Side-chain requirements of a minibinder for the ribonuclease P protein component

A protein surface that mixes positive charges with exposed nonpolar side chains and open backbone groups poses a compound problem: a partner has to complement the charges, cover the nonpolar atoms and replace the hydrogen bonds otherwise made to water. The ribonuclease P protein component from Alphaproteobacteria presented such a site to a helical minibinder of 94 residues. All structures and outcomes described here were computed, and none was tested by experiment.

The target sequence was: MHILKKRSDFLKAAKGLKYVSRGFVLQSIKHHENVEQNIRIGFTASKKVGNAVKRNRAKRRLRALARDVALKYASNGFDYVFVARKNILNMDYAALEQEVAKATKHLERARNKLK

The starting binder sequence was: DEDLSDDEIDELLFQLVEAAYALGDPRDIRRFLRRNPRIRRALLRALGGDDEDDDEKLARLMRAAERQGVNAFGSVYAAFQIGDEEYLAALLAQ

Predicted starting complex, target first:
């Protein structure tokens, strides 16, 4: 799992397909700079999540969910960005696992309809 | 309430996006907004733009929805989470 860090990569993913869940927004785009055809995942948090401690906790939860769930359904050659929402701090991890699977599968189905 | 709090706007926008995913058609979303005036107010607050009236804001969003489908409403929600009006304008211009 390659971690996105550049602001420009986040901005490009933000123009892609989106799924809104109670705990996060998931964004995805095919990124022409991903020449290795790997999966790249970025993590950010809404300022509405709270202070830096809360935002970092939210991002840690999303990184674990990406490793444990999103990579099972994500496609090579695509960038994914999770934007943490406030509710992520109060949701059960098992519930978040279900939402991440649902979100990632949604983006796959939406992408295939564009073909 | 005269003014919606950020938490109220967040929840109302989430309800809009859920409805948009279920309905799939921008015309059905127009009807949904007419039947749900608090959600419509939350959307207008999230769209920002001091130099546009409410009808202009909605028209711009609905044109984006014609091009992007329901993804346009996800974009409004994502921009609201970030709090960046320039970001929203860029998303809707696509």
């Amino acid at each position: 799992m390659h971690i996105l860090k550049k602001r420009s990569d986040f901005l490009k993913a933000a123009k892609g397909l989106k799924y809104v869940s109670r705990g996060f927004v998931l964004q995805s785009i095919k990124h022409h700079e991903n020449v290795e055809q790997n999966i790249r995942i970025g993590f950010t948090a809404s300022k509405k999540v709270g202070n830096a401690v809360k935002r970092n906790r939210a991002k840690r939860r999303l990184r674990a969910l990406a490793r444990d769930v999103a990579l099972k359904y994500a496609s090579n050659g695509f960038d994914y960005v999770f934007v943490a929402r406030k509710n992520i701090l109060n949701m059960d991890y098992a519930a978040l696992e279900q939402e991440v699977a649902k979100a990632t599968k949604h983006l796959e189905r939406a992408r295939n309809k564009l073909k | 309430d005269e003014d919606l709090s950020d938490d109220e706007i967040d929840e109302l926008l989430f309800q809009l996006v859920e409805a948009a995913y279920a309905l799939g058609d921008p015309r059905d979303i127009r009807r949904f907004l007419r039947r749900n005036p608090r959600i419509r107010r939350a959307l207008l607050r999230a769209l920002g733009g001091d130099d546009e009236d409410d009808d202009e804001k909605l028209a711009r969003l609905m044109r984006a929805a014609e091009r992007q489908g329901v993804n346009a409403f996800g974009s409004v929600y994502a921009a609201f989470q970030i709090g960046d009006e320039e970001y929203l304008a860029a998303l809707l211009a696509q």

In the starting model, Asp6, Asp7, Asp10 and Glu11 on the binder's first helix formed salt bridges with target Lys48, Lys86, Arg85 and Arg22, respectively. The rest of that helix, the fifth and sixth helices and the final residue supplied packing and hydrogen bonds. Each variant was made from, and compared with, the best design so far, termed the parent.

The replacement F80L gave a decline in predicted affinity from the parent. Phe80, on the binder's fifth helix, had rested against target Lys48, whereas the leucine variant could not be placed reliably on the target. An aromatic face may suit the long lysine side chain better than a branched aliphatic group does. The parent was retained.

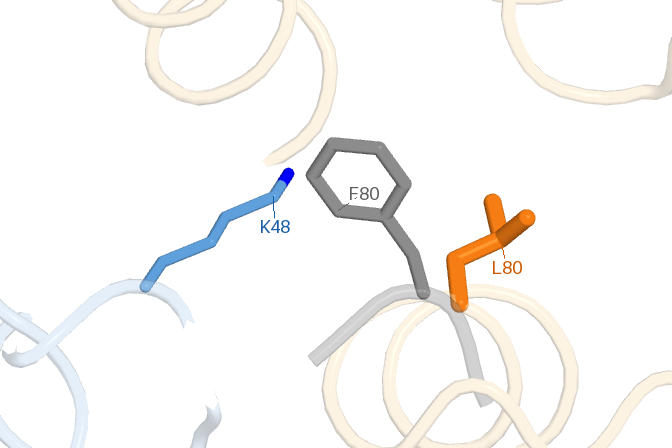
F80L beside target Lys48, with the old side chain in gray, the new one in orange and the target in blue. These views use one predicted model apiece and draw its polar contacts as dashes; a bond that most other predictions lack is treated as absent in the text.

For F80Y, the prediction was that binding stayed about flat. Tyrosine lay against target Lys48 as phenylalanine had, consistent with a preference for a ring, although the salt bridge from binder Asp6 to that lysine disappeared. The hydroxyl brought no evident benefit, and Phe80 stayed.

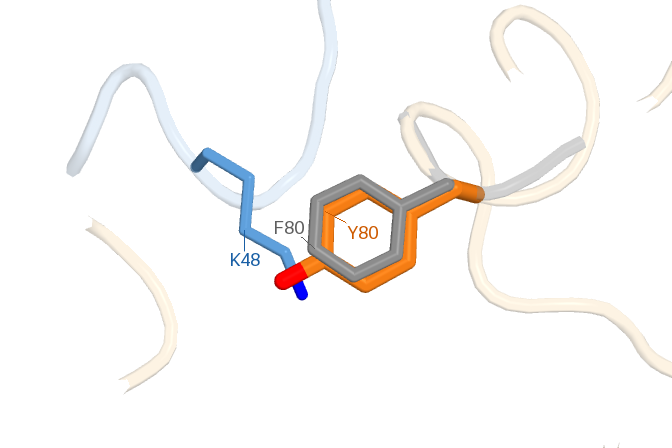
F80Y beside target Lys48.

L91Y was worth noting because it did not appreciably move predicted binding. Leu91, on the binder's sixth helix, had touched target Ala14 and Lys15; tyrosine reached target Ala14, Lys18 and Gln27, hydrogen bonding to the last. Elsewhere, binder Ile82 met target Val83, and binder Glu86 paired with target Arg7 and touched Leu11. These new contacts did not translate into an advantage, and the replacement was dropped.

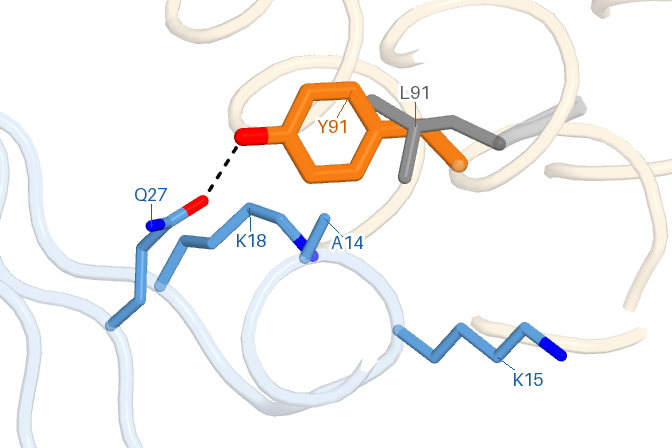
L91Y with target Ala14, Lys15, Lys18 and Gln27.

F14D/Q81E produced a steep decline in computed affinity. Binder Phe14, on the first helix, had covered target Val20, Ser21 and Arg22, while binder Gln81, on the fifth, had hydrogen bonded to target Ser46. No dependable binding mode emerged, and the pair was discarded. Burying carboxylates may be costly even on a basic surface, but the effects of the two replacements could not be separated.

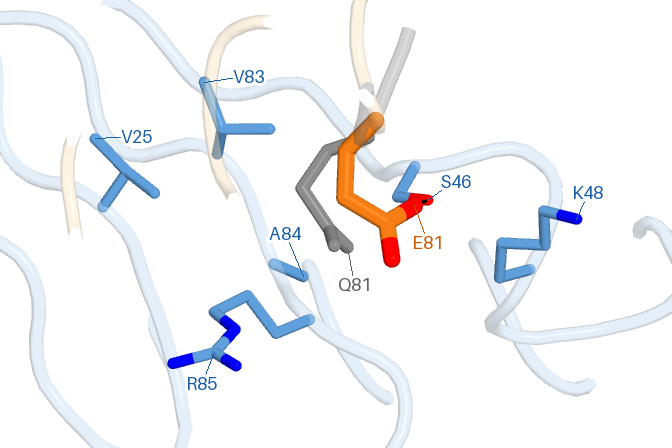
Q81E with target Val25, Ser46, Lys48, Val83, Ala84 and Arg85.

With N71D, predicted binding was sharply down. Asn71, on the binder's fifth helix, had hydrogen bonded to the backbone of target Gly16 and Lys18 and leaned on Leu17. Aspartate has nearly the same shape but lacks the amide's ability to donate hydrogen bonds, which may explain why the variant's placement became uncertain. Asn71 was kept.

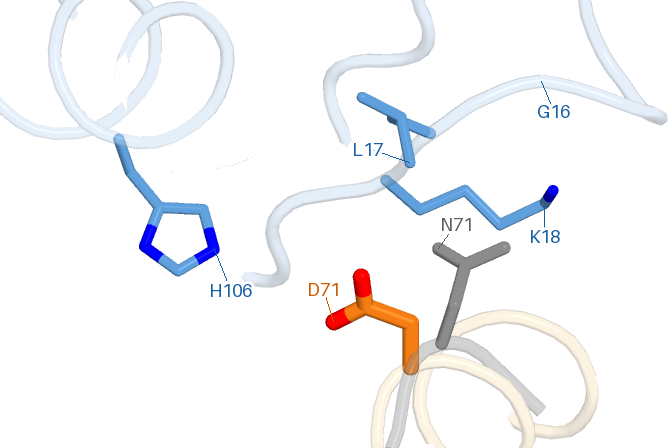
N71D with target Gly16, Leu17, Lys18 and His106.

A78E/Q94A merited attention because it impaired modelled binding. Binder Ala78, on the fifth helix, had sat against target Lys18, and the binder's terminal Gln94 had touched target Lys15 and bonded to its backbone. The complex was too uncertain to show whether glutamate paired with the lysine, and neither replacement could be blamed alone. Both were set aside.

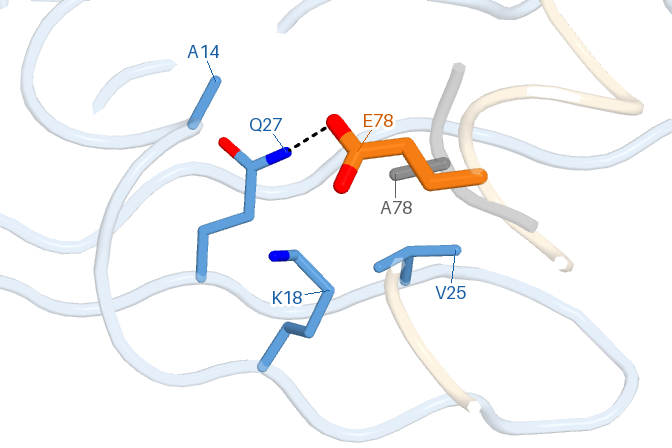
A78E with target Ala14, Lys18, Val25 and Gln27.

D10A brought a large decline in expected affinity. It removed the first-helix carboxylate that had paired with target Arg85, and the binder no longer took up a well-defined position. That salt bridge probably helped to anchor the helix, and Asp10 remained.

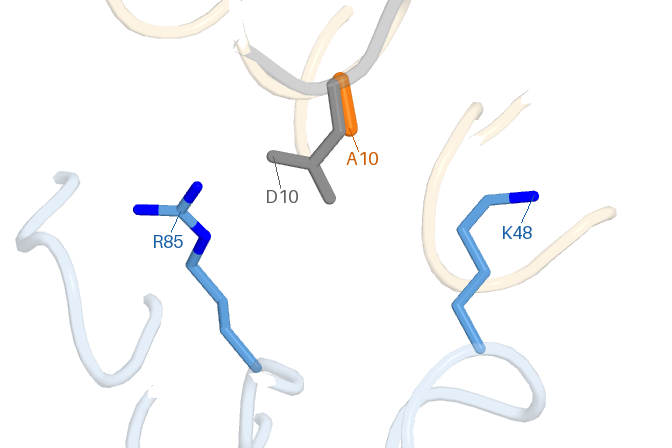
D10A laid onto the parent's pose, with target Lys48 and Arg85.

For L43A, the prediction was that binding went up. Position 43 lay on the binder's third helix, where neither leucine nor alanine made persistent contact with the target, so the contacts did not explain the gain. An indirect effect on the packing of the binder's helices was possible. This variant became the parent.

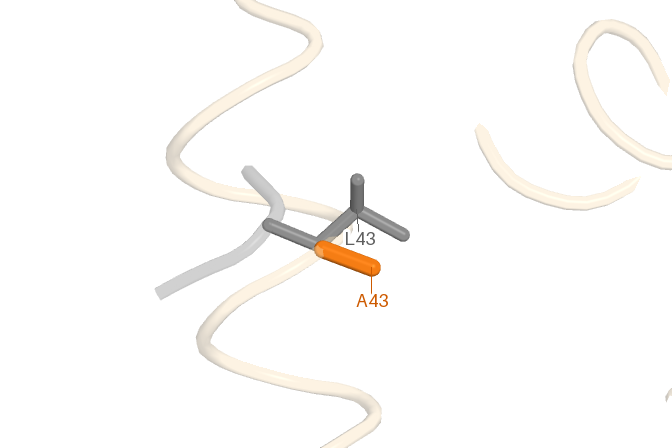
L43A, with no target residue near enough to be drawn.

Q81Y was of interest because it severely impaired predicted binding. Binder Gln81 had hydrogen bonded to target Ser46 through both side chain and backbone, and the tyrosine variant yielded no trustworthy arrangement. The larger ring may have been hard to accommodate in this parent, which was left unchanged.

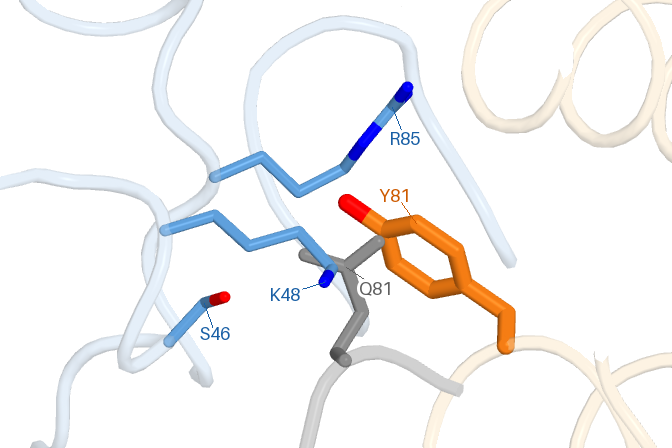
Q81Y laid onto the parent's pose, with target Ser46, Lys48 and Arg85.

F14D/V17I showed a large decline from the parent in modelled affinity. Binder Phe14 and Val17, about a helical turn apart, had both contacted target Val20, and the variant could not be positioned with confidence. The recurrence of F14D in a strongly unfavorable pair cast suspicion on the loss of the ring, although V17I may have contributed. Neither was carried forward.

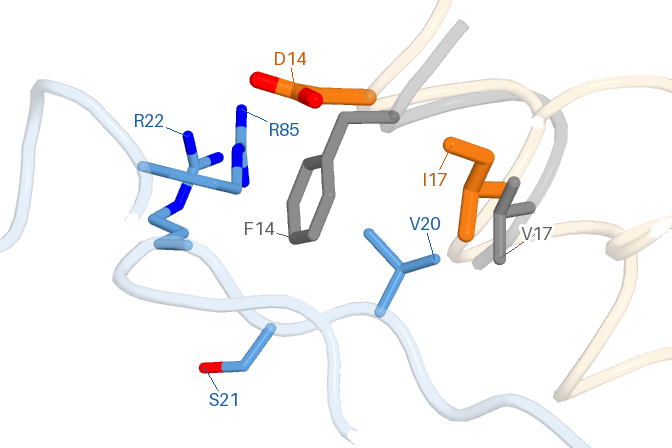
F14D/V17I laid onto the parent's pose, with target Val20, Ser21, Arg22 and Arg85.

With A78M, computed binding was up. Whereas binder Ala78 had reached only target Lys18, methionine kept that contact and extended to target Val25 and Val83. Its flexible, nonpolar chain presumably filled space that alanine left open, a role for which the glutamate tried earlier would be poorly suited. Binder Asn71 lost its hydrogen bond to target Gly16, but A78M nonetheless joined L43A in the parent.

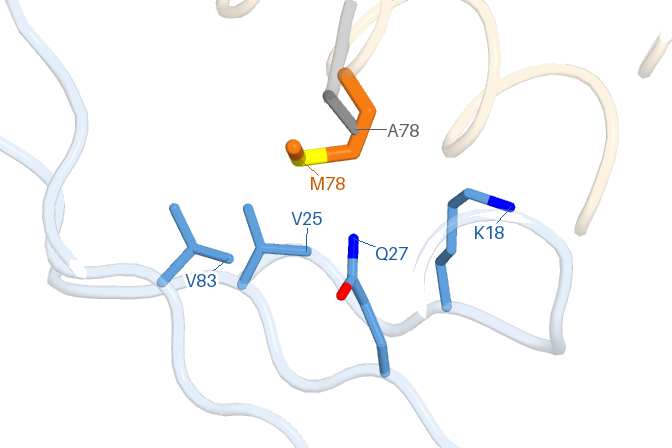
A78M with target Lys18, Val25, Gln27 and Val83.

F14R deserved notice because it greatly weakened predicted binding. In this parent, binder Phe14 lay across target Val20, Ser21, Arg22 and Arg85; with arginine, no reliable complex was obtained. The replacement probably sacrificed nonpolar packing while bringing positive charge near the target's arginines. Together with the F14D variants, it suggested that charge of either sign was a poor substitute for the ring, which was retained.

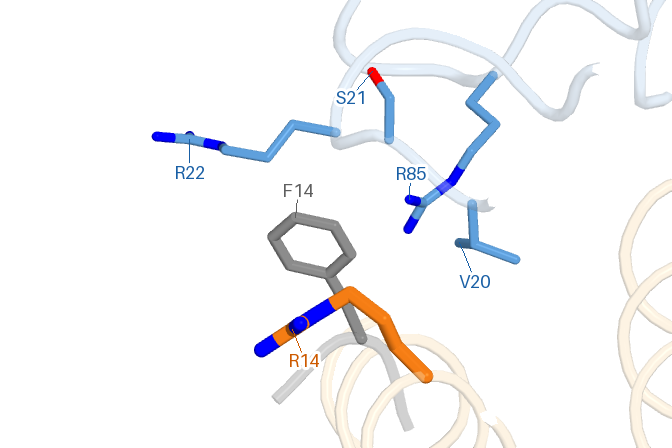
F14R with target Val20, Ser21, Arg22 and Arg85.

Y21F led to a decline in expected affinity. On the binder's first helix, phenylalanine preserved the packing of Tyr21 against target Tyr19 and His106 but lost its hydrogen bond to the backbone of target Val20. Since only the hydroxyl was removed, that bond was the likely source of the difference. Tyr21 stayed.

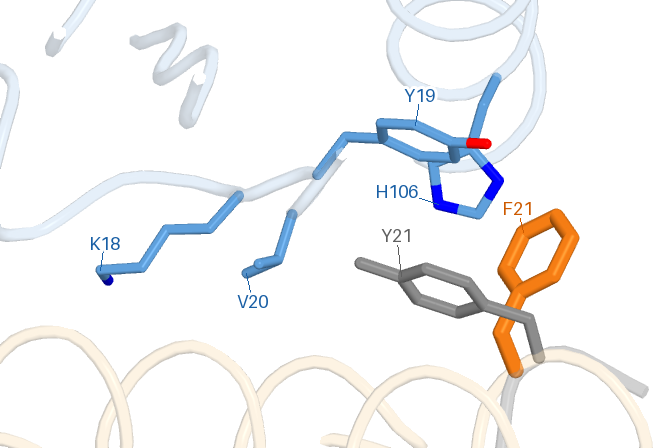
Y21F with target Lys18, Tyr19, Val20 and His106.

For Y87W, the prediction was that binding fell steeply. Tyr87, on the binder's sixth helix, had touched target Ala14 and hydrogen bonded to its backbone, whereas tryptophan kept only the packing. The missing bond, the bulkier ring or both may have been responsible, and the parent stood.

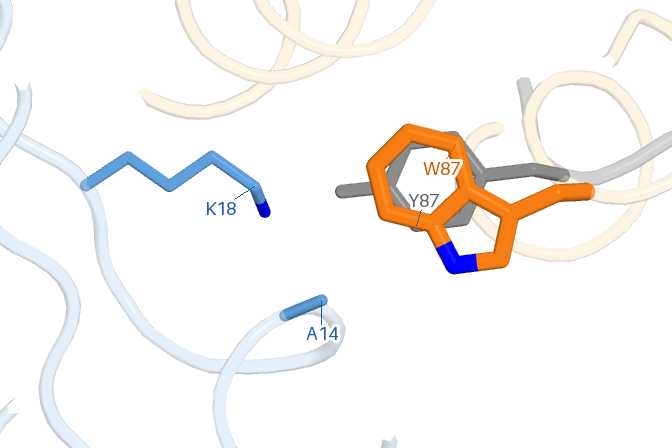
Y87W with target Ala14 and Lys18.

Q81Y, now made in the parent carrying Met78, was worth a look because it improved predicted binding. Binder Gln81 had hydrogen bonded to target Ser46 and touched Lys48. Tyrosine maintained those interactions, added hydrogen bonds to the backbone of target Ser46 and Ala84, and settled against Ser46 and Val83. Only A78M distinguished this variant from the earlier, unfavorable Q81Y variant. As binder Met78 also contacted target Val83, it may have seated the helix so that the ring could fit. Tyr81 was adopted.

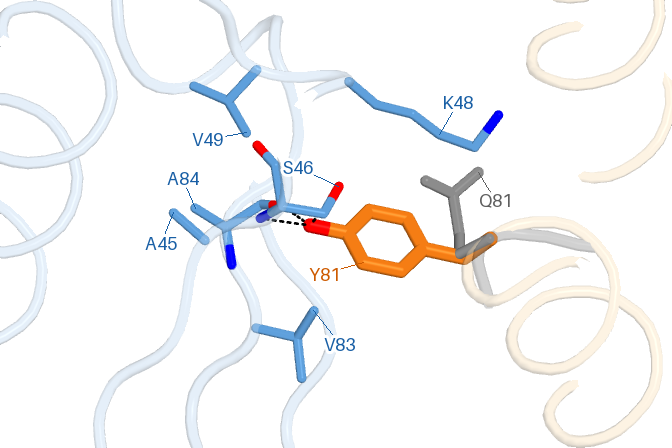
Q81Y with target Ala45, Ser46, Lys48, Val49, Val83 and Ala84.

A79G/I82T gave an improvement over the parent in computed affinity. Neither of these positions on the binder's fifth helix made lasting contact with the target before or after replacement, leaving the gain unexplained by contacts. The smaller side chains might have adjusted how the helix sat, but neither could be credited separately. Both were kept.

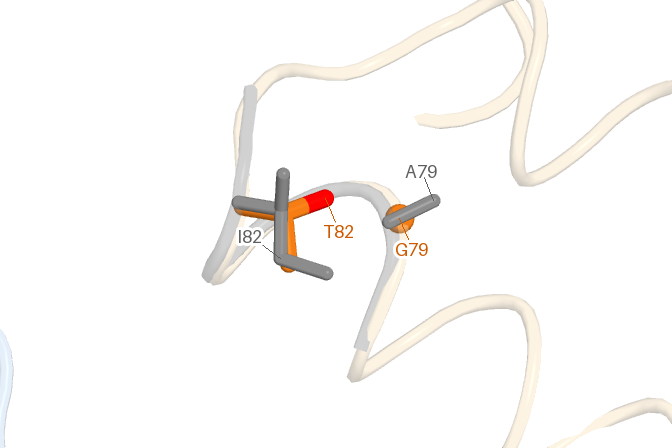
A79G/I82T, with no target residue near enough to be drawn.

The best design overall therefore carried L43A/A78M/A79G/Q81Y/I82T. It was predicted to bind far better than the starting design, and its interface was modelled with confidence.

Its sequence was: DEDLSDDEIDELLFQLVEAAYALGDPRDIRRFLRRNPRIRRAALRALGGDDEDDDEKLARLMRAAERQGVNAFGSVYMGFYTGDEEYLAALLAQ

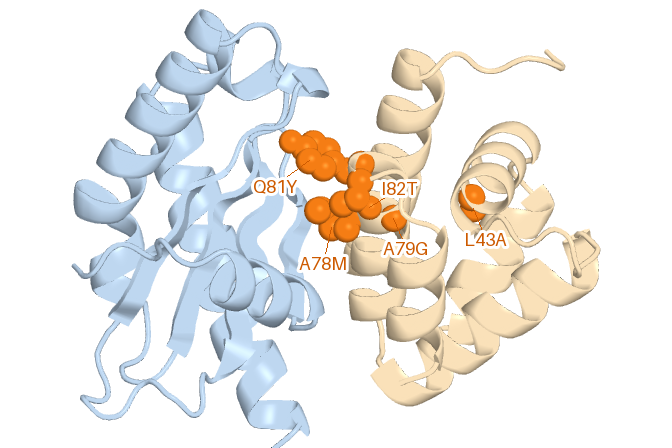
The whole final complex, with the target in pale blue, the binder in pale orange and side chains that differ from the start as orange spheres.

Taken together, the predictions favored a first helix with a carboxylate at binder position 10 facing target Arg85, an uncharged aromatic ring at 14 over target Val20 to Arg22, and tyrosine at 21 to reach the backbone of target Val20. Hydrogen bonds to the target backbone recurred at binder position 71, where an amide was preferred, and at 87, where tyrosine was. On the fifth helix, the predictions favored a long nonpolar side chain at 78 against target Val25 and Val83, an aromatic ring at 80, and tyrosine at 81 beside target Ser46, the last only with binder Met78 present. Smaller residues at 43, and at 79 and 82 together, helped without lasting target contact.

The changes to avoid, by the same predictions, were removing the salt bridge to target Arg85, giving up the backbone-binding groups at binder positions 21, 71 and 87, and putting charge where packing or a hydrogen bond donor had served. Although the site was basic, every variant that introduced a new carboxylate was predicted to bind less well than its parent.